# Fitting a minibinder to a bacterial DEAD/DEAH box helicase

This site on a bacterial DEAD/DEAH box helicase posed a mixed chemical problem. A helix rich in leucine, phenylalanine and methionine lay between largely polar loops, so a binder had to cover greasy side chains without leaving nearby polar groups short of hydrogen bonds.

Target sequence: MVETIYEQLKTPKPIEELHQRLNEAGVKWNMSQLQLFLLMDSNIKRTGDLYSAGGNNLNTIILDIVDKVMDGKPIAPIRKIIEYVPNDIIVSAEEISRIAESSGKYILHSNGAVLMRMKN

Starting binder, 73 residues: SSARGRRLLRAFEAGDPEARRAVAEYFQSKLRRRGRSVPSVKEIQRILGNSDISRESNIEFVRANIALRIRQQ

Predicted complex (target, then binder):
Amino acid sequence: MVETIYEQLKTPKPIEELHQRLNEAGVKWNMSQLQLFLLMDSNIKRTGDLYSAGGNNLNTIILDIVDKVMDGKPIAPIRKIIEYVPNDIIVSAEEISRIAESSGKYILHSNGAVLMRMKN
Amino acid sequence: SSARGRRLLRAFEAGDPEARRAVAEYFQSKLRRRGRSVPSVKEIQRILGNSDISRESNIEFVRANIALRIRQQ
């Protein structure tokens, strides 16, 4: 049951969609129960109206991939990074760029498709 | 603390008349340590006693949250 919730939270989603997905999967909590669970679980992050889980774990996985693709290079396409993401992890190019930039080591090119190594 | 959580779960499962409040207080105390605005004990009690869902589903919800708190210790 908790594993089902975390599976749904692998992709960020608003609480209304999460509630619907959980009910479809057999987790029959009402909205108030779901809201309380989301408050109580320290592994669940809220960004605006979106909830996700494994953000620390996801960030670590994605940063490792970015580091490997970028090793010894000043620049690499996000498309190449996506190719290395395991099939059971659903992540967007926008999430990859945000995670990469949050590390302080990389910055997204203005074209939105390429990561660059920051010179410091 | 894991022993306390397990005792609270057993009391809630048994329908102990004070178990709902005790579980609500346990949940609220954990939420307070994380800062920010948290629901009152009475609000949590209402969630734990909501008649819109079965007693079995309420027990499952309490079990999931207690197990989560034990894992996060």

All structures and binding effects described here were computed rather than measured.

At the start, the binder's helix 2 laid F27 and L31 over target M40, while I47 in helix 3 met target S32, Q33 and L36. Helix 4 ran along the site, with F61 against target W29, Q33 and L36, and Q72 hydrogen-bonded to target D41 and S42.

## Step 1: I53R and R71M

Judged against the starting design, the I53R and R71M variant's predicted hold on the target was neither firmer nor looser. In a binder loop, R53 kept isoleucine's contact with target N30 and added a hydrogen bond to the backbone of target K28. In helix 4, M71 lost arginine's faint touch on target V2, and elsewhere binder R34 lost its bond to the target M40 backbone. Gains and losses may have cancelled. Neither swap was kept.

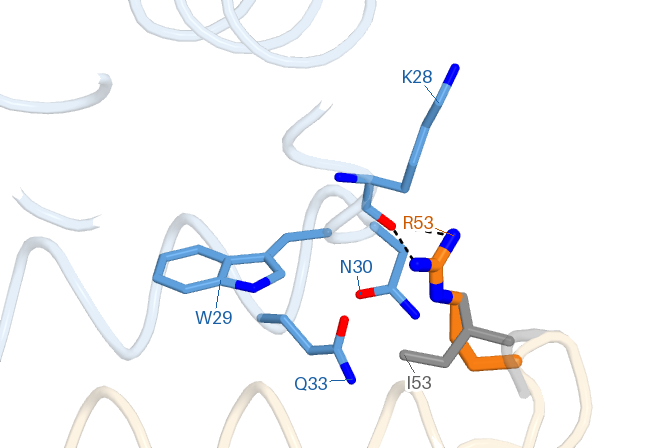
I53R beside target K28, W29, N30 and Q33, with the old side chain gray, the new one orange and target residues blue. Here and below, any dashes link polar atoms that lie close in one sampled model; a bond that most other predictions lack is treated as absent in the text.

## Step 2: K30H and N50S

The predicted consequence of K30H and N50S was strengthened binding. In helix 2, lysine had found no lasting partner, whereas H30 rested against target M40. Binder loop residue N50 had only grazed target N30, but the shorter serine hydrogen-bonded to it, as did binder D52. Binder L68 also reached target M40. Either swap could have been responsible, and both were carried forward.

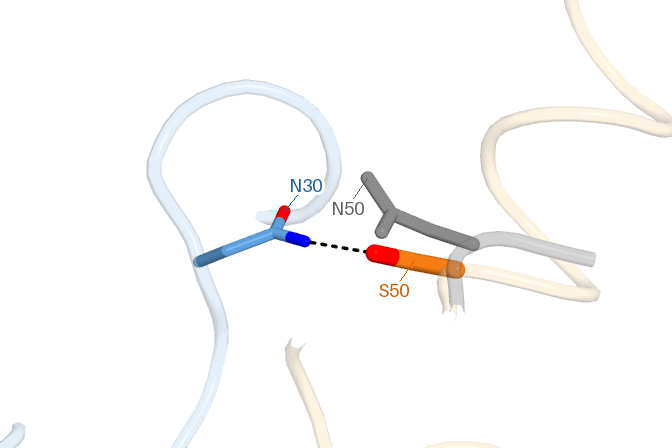
N50S beside target N30.

## Step 3: L68V

In the presence of L68V, modelled binding appeared enhanced. Leucine in helix 4 had touched target F37, M40 and D41, and valine kept only F37 and D41. However, binder N65 now packed against target M40, binder Q72 against target S42, and binder I53 against target W29. The smaller side chain may have let the helix settle more closely. The swap was kept.

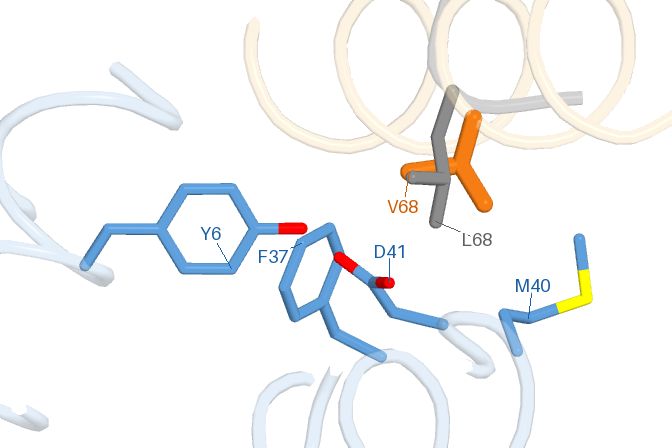
L68V among target Y6, F37, M40 and D41.

## Step 4: I47A and Q72N

With I47A and Q72N, the binder was predicted to bind far less tightly. In helix 3, alanine still touched target S32 and its backbone bonded to target Q33, but isoleucine's packing against Q33 and L36 was gone, although binder I44 now met L36. In helix 4, N72 retained a hydrogen bond to target S42 while losing target D41 and the S42 backbone. Both swaps shortened contacting side chains, so this step could not divide the blame. Both were dropped.

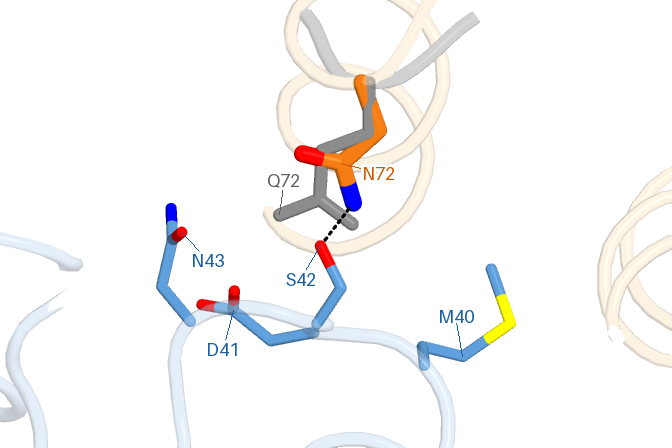
Q72N near target D41 and S42, with the old binder laid onto the new pose.

## Step 5: R34K and S57T

Following R34K and S57T, the binder was expected to bind more strongly. In helix 2, arginine had bonded to the target L39 backbone and leaned on target S42, and lysine did neither. T57 in helix 4 only brushed target K28 and W29, as serine had, along with Q33. Binder I53 shifted from target W29 to Q33. These contacts did not explain the gain, but both swaps joined the best design so far.

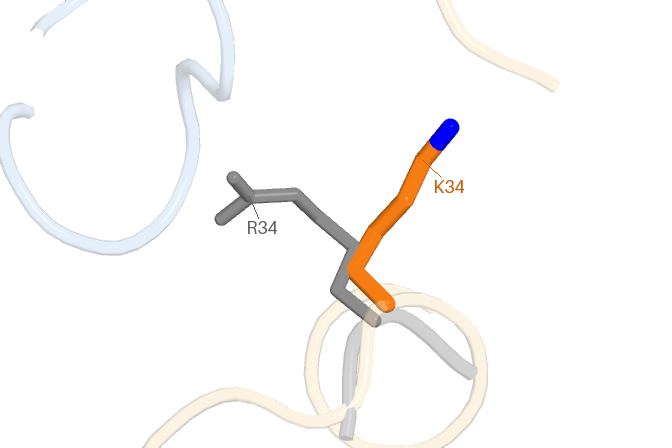
R34K, with the old binder laid onto the new pose and no target residue near enough to draw.

## Step 6: I53V

Compared with the best design so far, the I53V variant had a firmer computed hold. Valine, a carbon shorter, kept the loop's contact with target N30 and gave up target Q33. Meanwhile binder D52 packed against target N30, and binder T57 against target W29. Trimming this side chain perhaps helped its neighbours fit. V53 was carried forward.

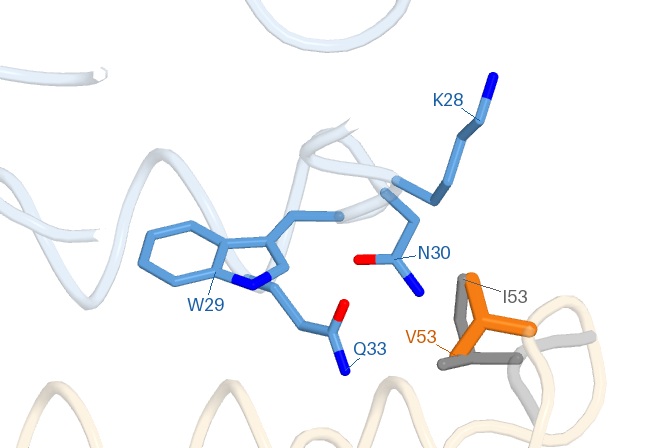
I53V beside target K28, W29, N30 and Q33.

## Step 7: D52Q

The modelled result of D52Q was preserved binding. Glutamine kept the loop's hydrogen bond to target N30, though not aspartate's packing there. Binder R36 gained contact with target S42, and the binder I47 backbone bonded to target Q33. A negative charge seemed unnecessary, plausibly because a neutral amide can also pair with asparagine. D52 stayed.

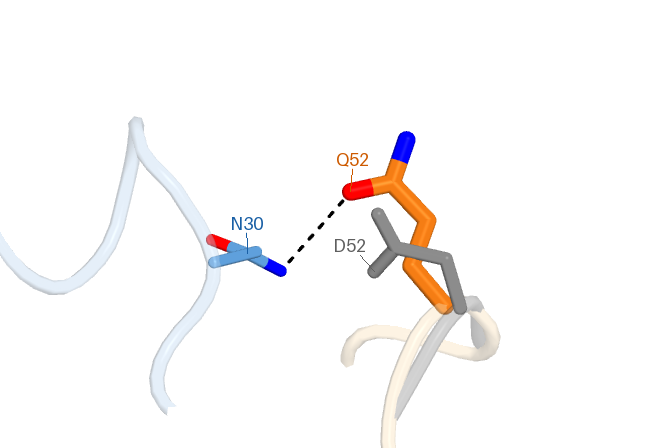
D52Q beside target N30.

## Step 8: S50A

With S50A present, predicted binding appeared unaffected. Removing the hydroxyl erased this loop residue's hydrogen bond to target N30, leaving alanine in glancing contact with target N30 and Q33. The bond may have been worth little, as is common where water competes for the same groups. The swap was not adopted.

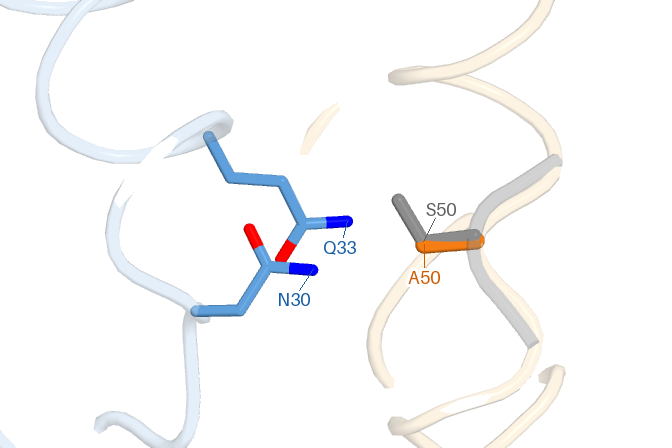
S50A beside target N30 and Q33.

## Step 9: P39L

With P39L, the modelled binder appeared to bind just as tightly. Proline, in the loop after helix 2, had sat against target L39, whereas the new leucine merely skimmed target L36 and L39. A larger greasy side chain thus brought no closer packing, and proline was retained.

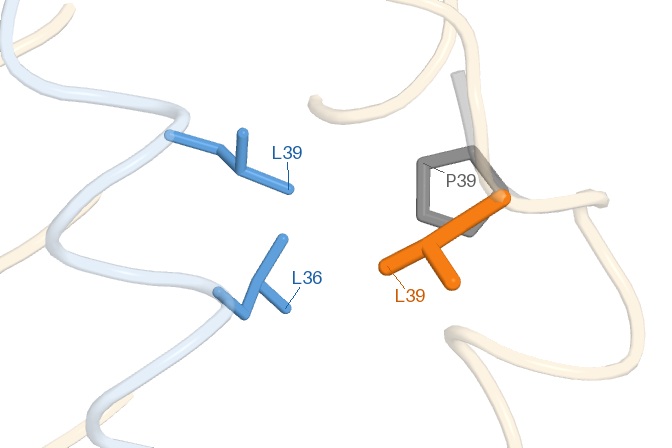
Binder swap P39L beside target L36 and L39.

## Step 10: V53K and V68I

Following V53K and V68I, the binder was predicted to bind more weakly. Lysine lost valine's contact with target N30, and binder D52 let go of N30 too, although the binder S50 backbone gained a bond to it. I68 touched target F37 and D41 as valine had, but binder Q72 lost its packing against D41. The disturbed loop or the added bulk in helix 4 could have been responsible. Since arginine had been tolerated at position 53 earlier, charge alone was a doubtful explanation. Neither swap was kept.

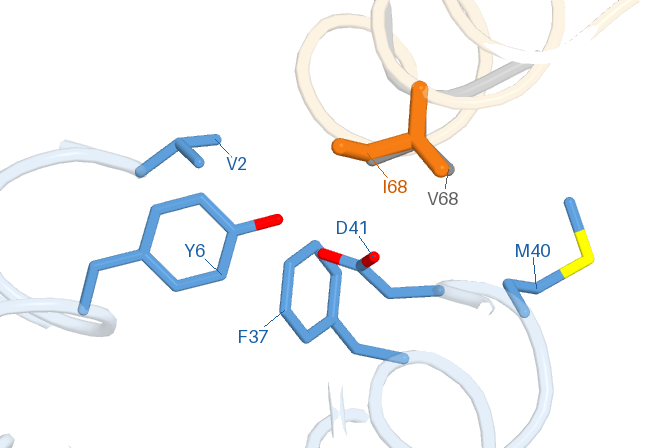
V68I among target V2, Y6, F37, M40 and D41.

## Step 11: R36Y and Q72N

Against the best design so far, the R36Y and Q72N variant's predicted grip was about the same. Binder loop residue R36 had bonded to the backbone of target L39, a residue that tyrosine scarcely reached. N72 again kept a bond to target S42 and lost target D41. This tolerance pointed to I47A as the likelier cause of the large loss in step 4, though neither step isolated a swap. R36 and Q72 remained.

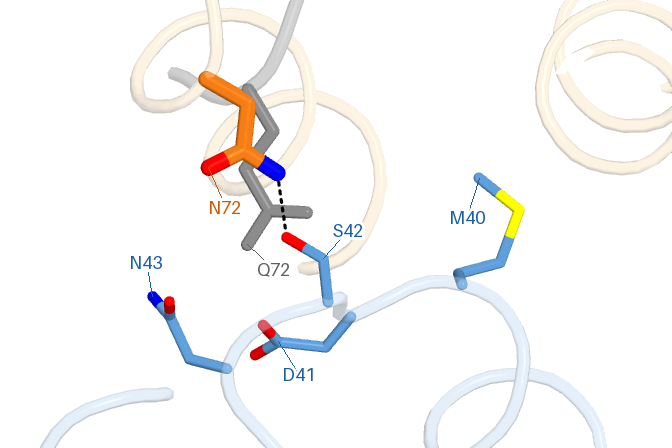
Q72N beside target M40, D41, S42 and N43.

## Step 12: I47L and E60N

The computed consequence of I47L and E60N was unchanged binding. Unlike alanine, leucine in helix 3 still reached target L36 as well as S32, while a backbone hydrogen bond replaced its packing against target Q33. In helix 4, N60 lay against target M1 as glutamate had. Binder T57 gained packing with target K28, and binder D52 lost it with target N30. Similar hydrophobic bulk seemed sufficient at position 47. Neither swap went forward.

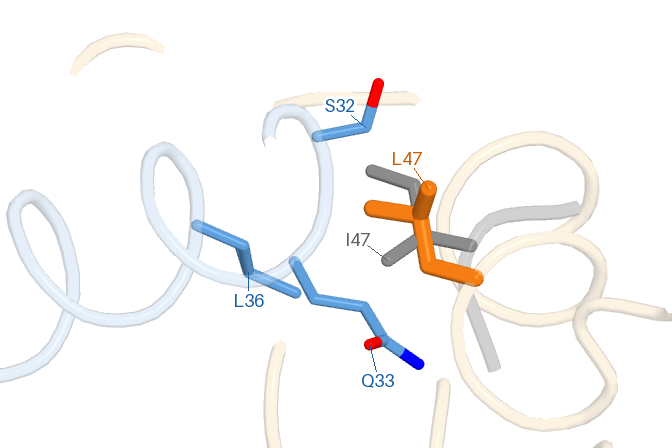
I47L beside target S32, Q33 and L36.

## Step 13: D52P and F61W

In the presence of D52P and F61W, predicted binding appeared diminished. Proline could not supply aspartate's hydrogen bond to target N30, and binder V53 and T57 lost their packing against target N30 and W29, respectively. In helix 4, tryptophan kept phenylalanine's contacts with target W29, Q33 and L36 and bonded to the Q33 backbone. Binder I44, S50 and A64 also gained contacts. Proline may have distorted the loop, or the larger ring may have displaced it. Both swaps were dropped.

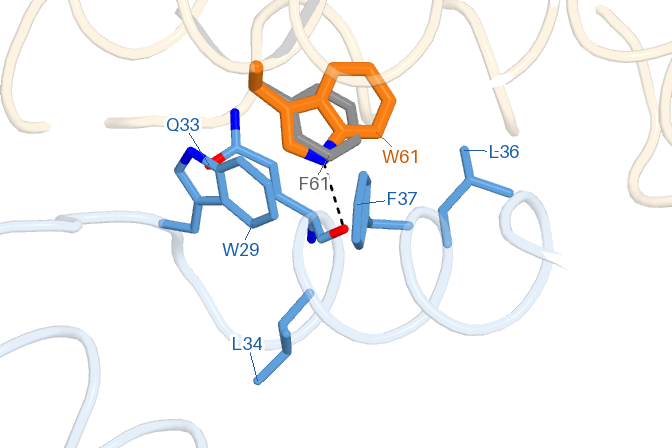
F61W among target W29, Q33, L34, L36 and F37.

## Step 14: F27Y and F61D

With F27Y and F61D, the binder was expected to bind far less tightly. It could not be placed reliably on the target, so its new contacts were unknown. Previously, F27 in helix 2 had covered target M40, and F61 in helix 4 had nestled among target W29, Q33 and L36. Putting a charge in that largely nonpolar spot was probably costly, though tyrosine's added hydroxyl could have contributed. Both phenylalanines stayed.

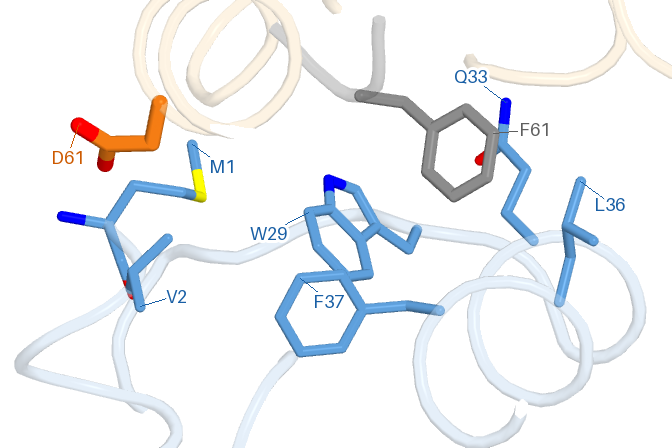
F61D near target W29, Q33, L36 and F37, with the variant laid onto the earlier design's pose.

## Step 15: R69V and R71V

After R69V and R71V, the binder was computed to bind more strongly. Both positions lay in helix 4. R69 no longer held target M40 as it had at the start, and V69 touched it only lightly. V71 lost arginine's slight contact with target V2, and binder Q72 stopped packing against target D41. The contacts offered no clear reason for the improvement. Both swaps were kept.

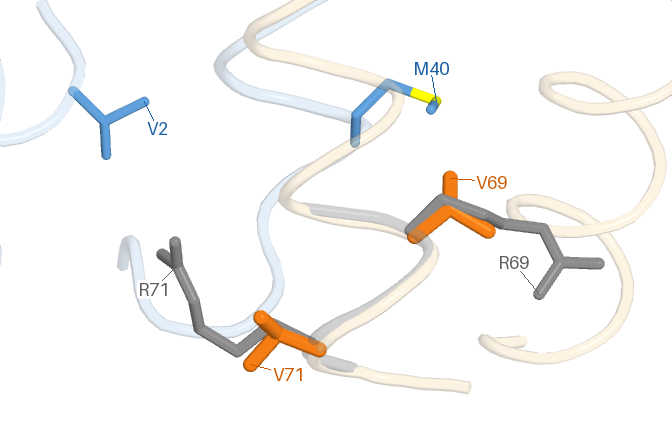
R71V and R69V with target V2 and M40.

## Step 16: H30V

Judged against the best design so far, the H30V variant's modelled hold was neither firmer nor looser. Valine in helix 2 still packed against target M40 but lost histidine's bond to its backbone. Binder K34 picked up hydrogen bonds to that backbone and to target S42, which may have compensated. H30 was retained.

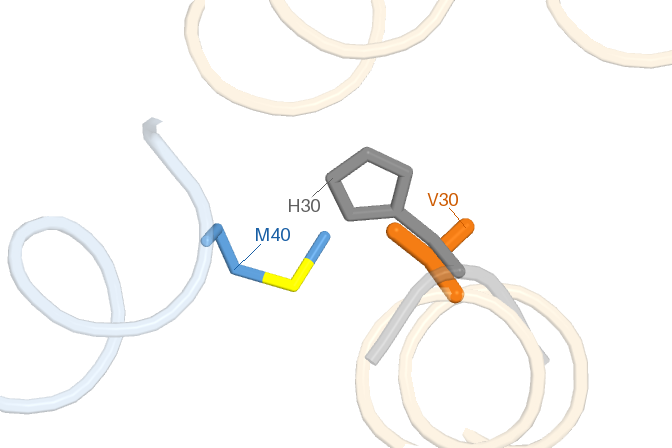
H30V beside target M40.

## What this target wants from a binder

The best design overall came from step 15 and was predicted to bind far better than the start. It carried K30H, R34K, N50S, I53V, S57T, L68V, R69V and R71V.

Final sequence: SSARGRRLLRAFEAGDPEARRAVAEYFQSHLRRKGRSVPSVKEIQRILGSSDVSRETNIEFVRANIAVVIVQQ

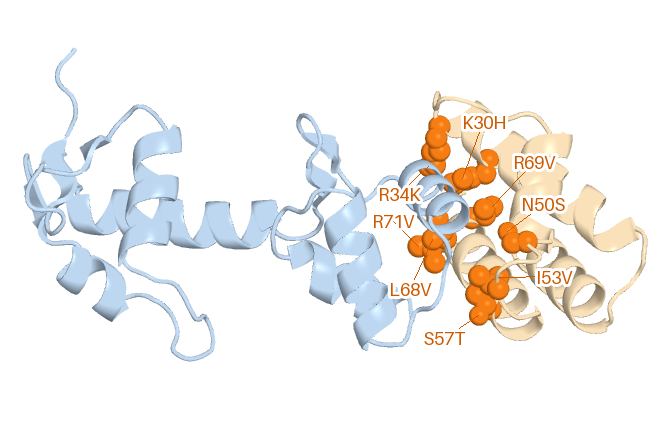
The whole final complex, with the target pale blue, the binder pale orange and side chains that differ from the start as orange spheres.

The predictions favored a hydrophobic centre, with phenylalanine at binder position 61 against target W29, Q33 and L36, and isoleucine or leucine at 47 reaching target L36. Binder F27, H30 and L31 covered target M40, with valine also tolerated at 30. The clearest gains, each from a lone swap, came from compact valines at binder positions 53, beside target N30, and 68, beside target F37 and D41.

Around that centre, the favored design offered polar partners: binder S50 and D52 for target N30, binder N58 for target Q33, and binder Q72 for target D41 and S42. Several peripheral hydrogen bonds appeared dispensable, and the gains that came with the paired swaps at 34 and 57, and at 69 and 71, remained unexplained.

The predictions disfavored variants carrying alanine at binder position 47, aspartate or tryptophan at 61, proline at 52 or lysine at 53. Each came with a second swap, so these cautions are inferences. Together they suggested keeping the central packing intact and avoiding changes that pull the binder's loop away from target N30.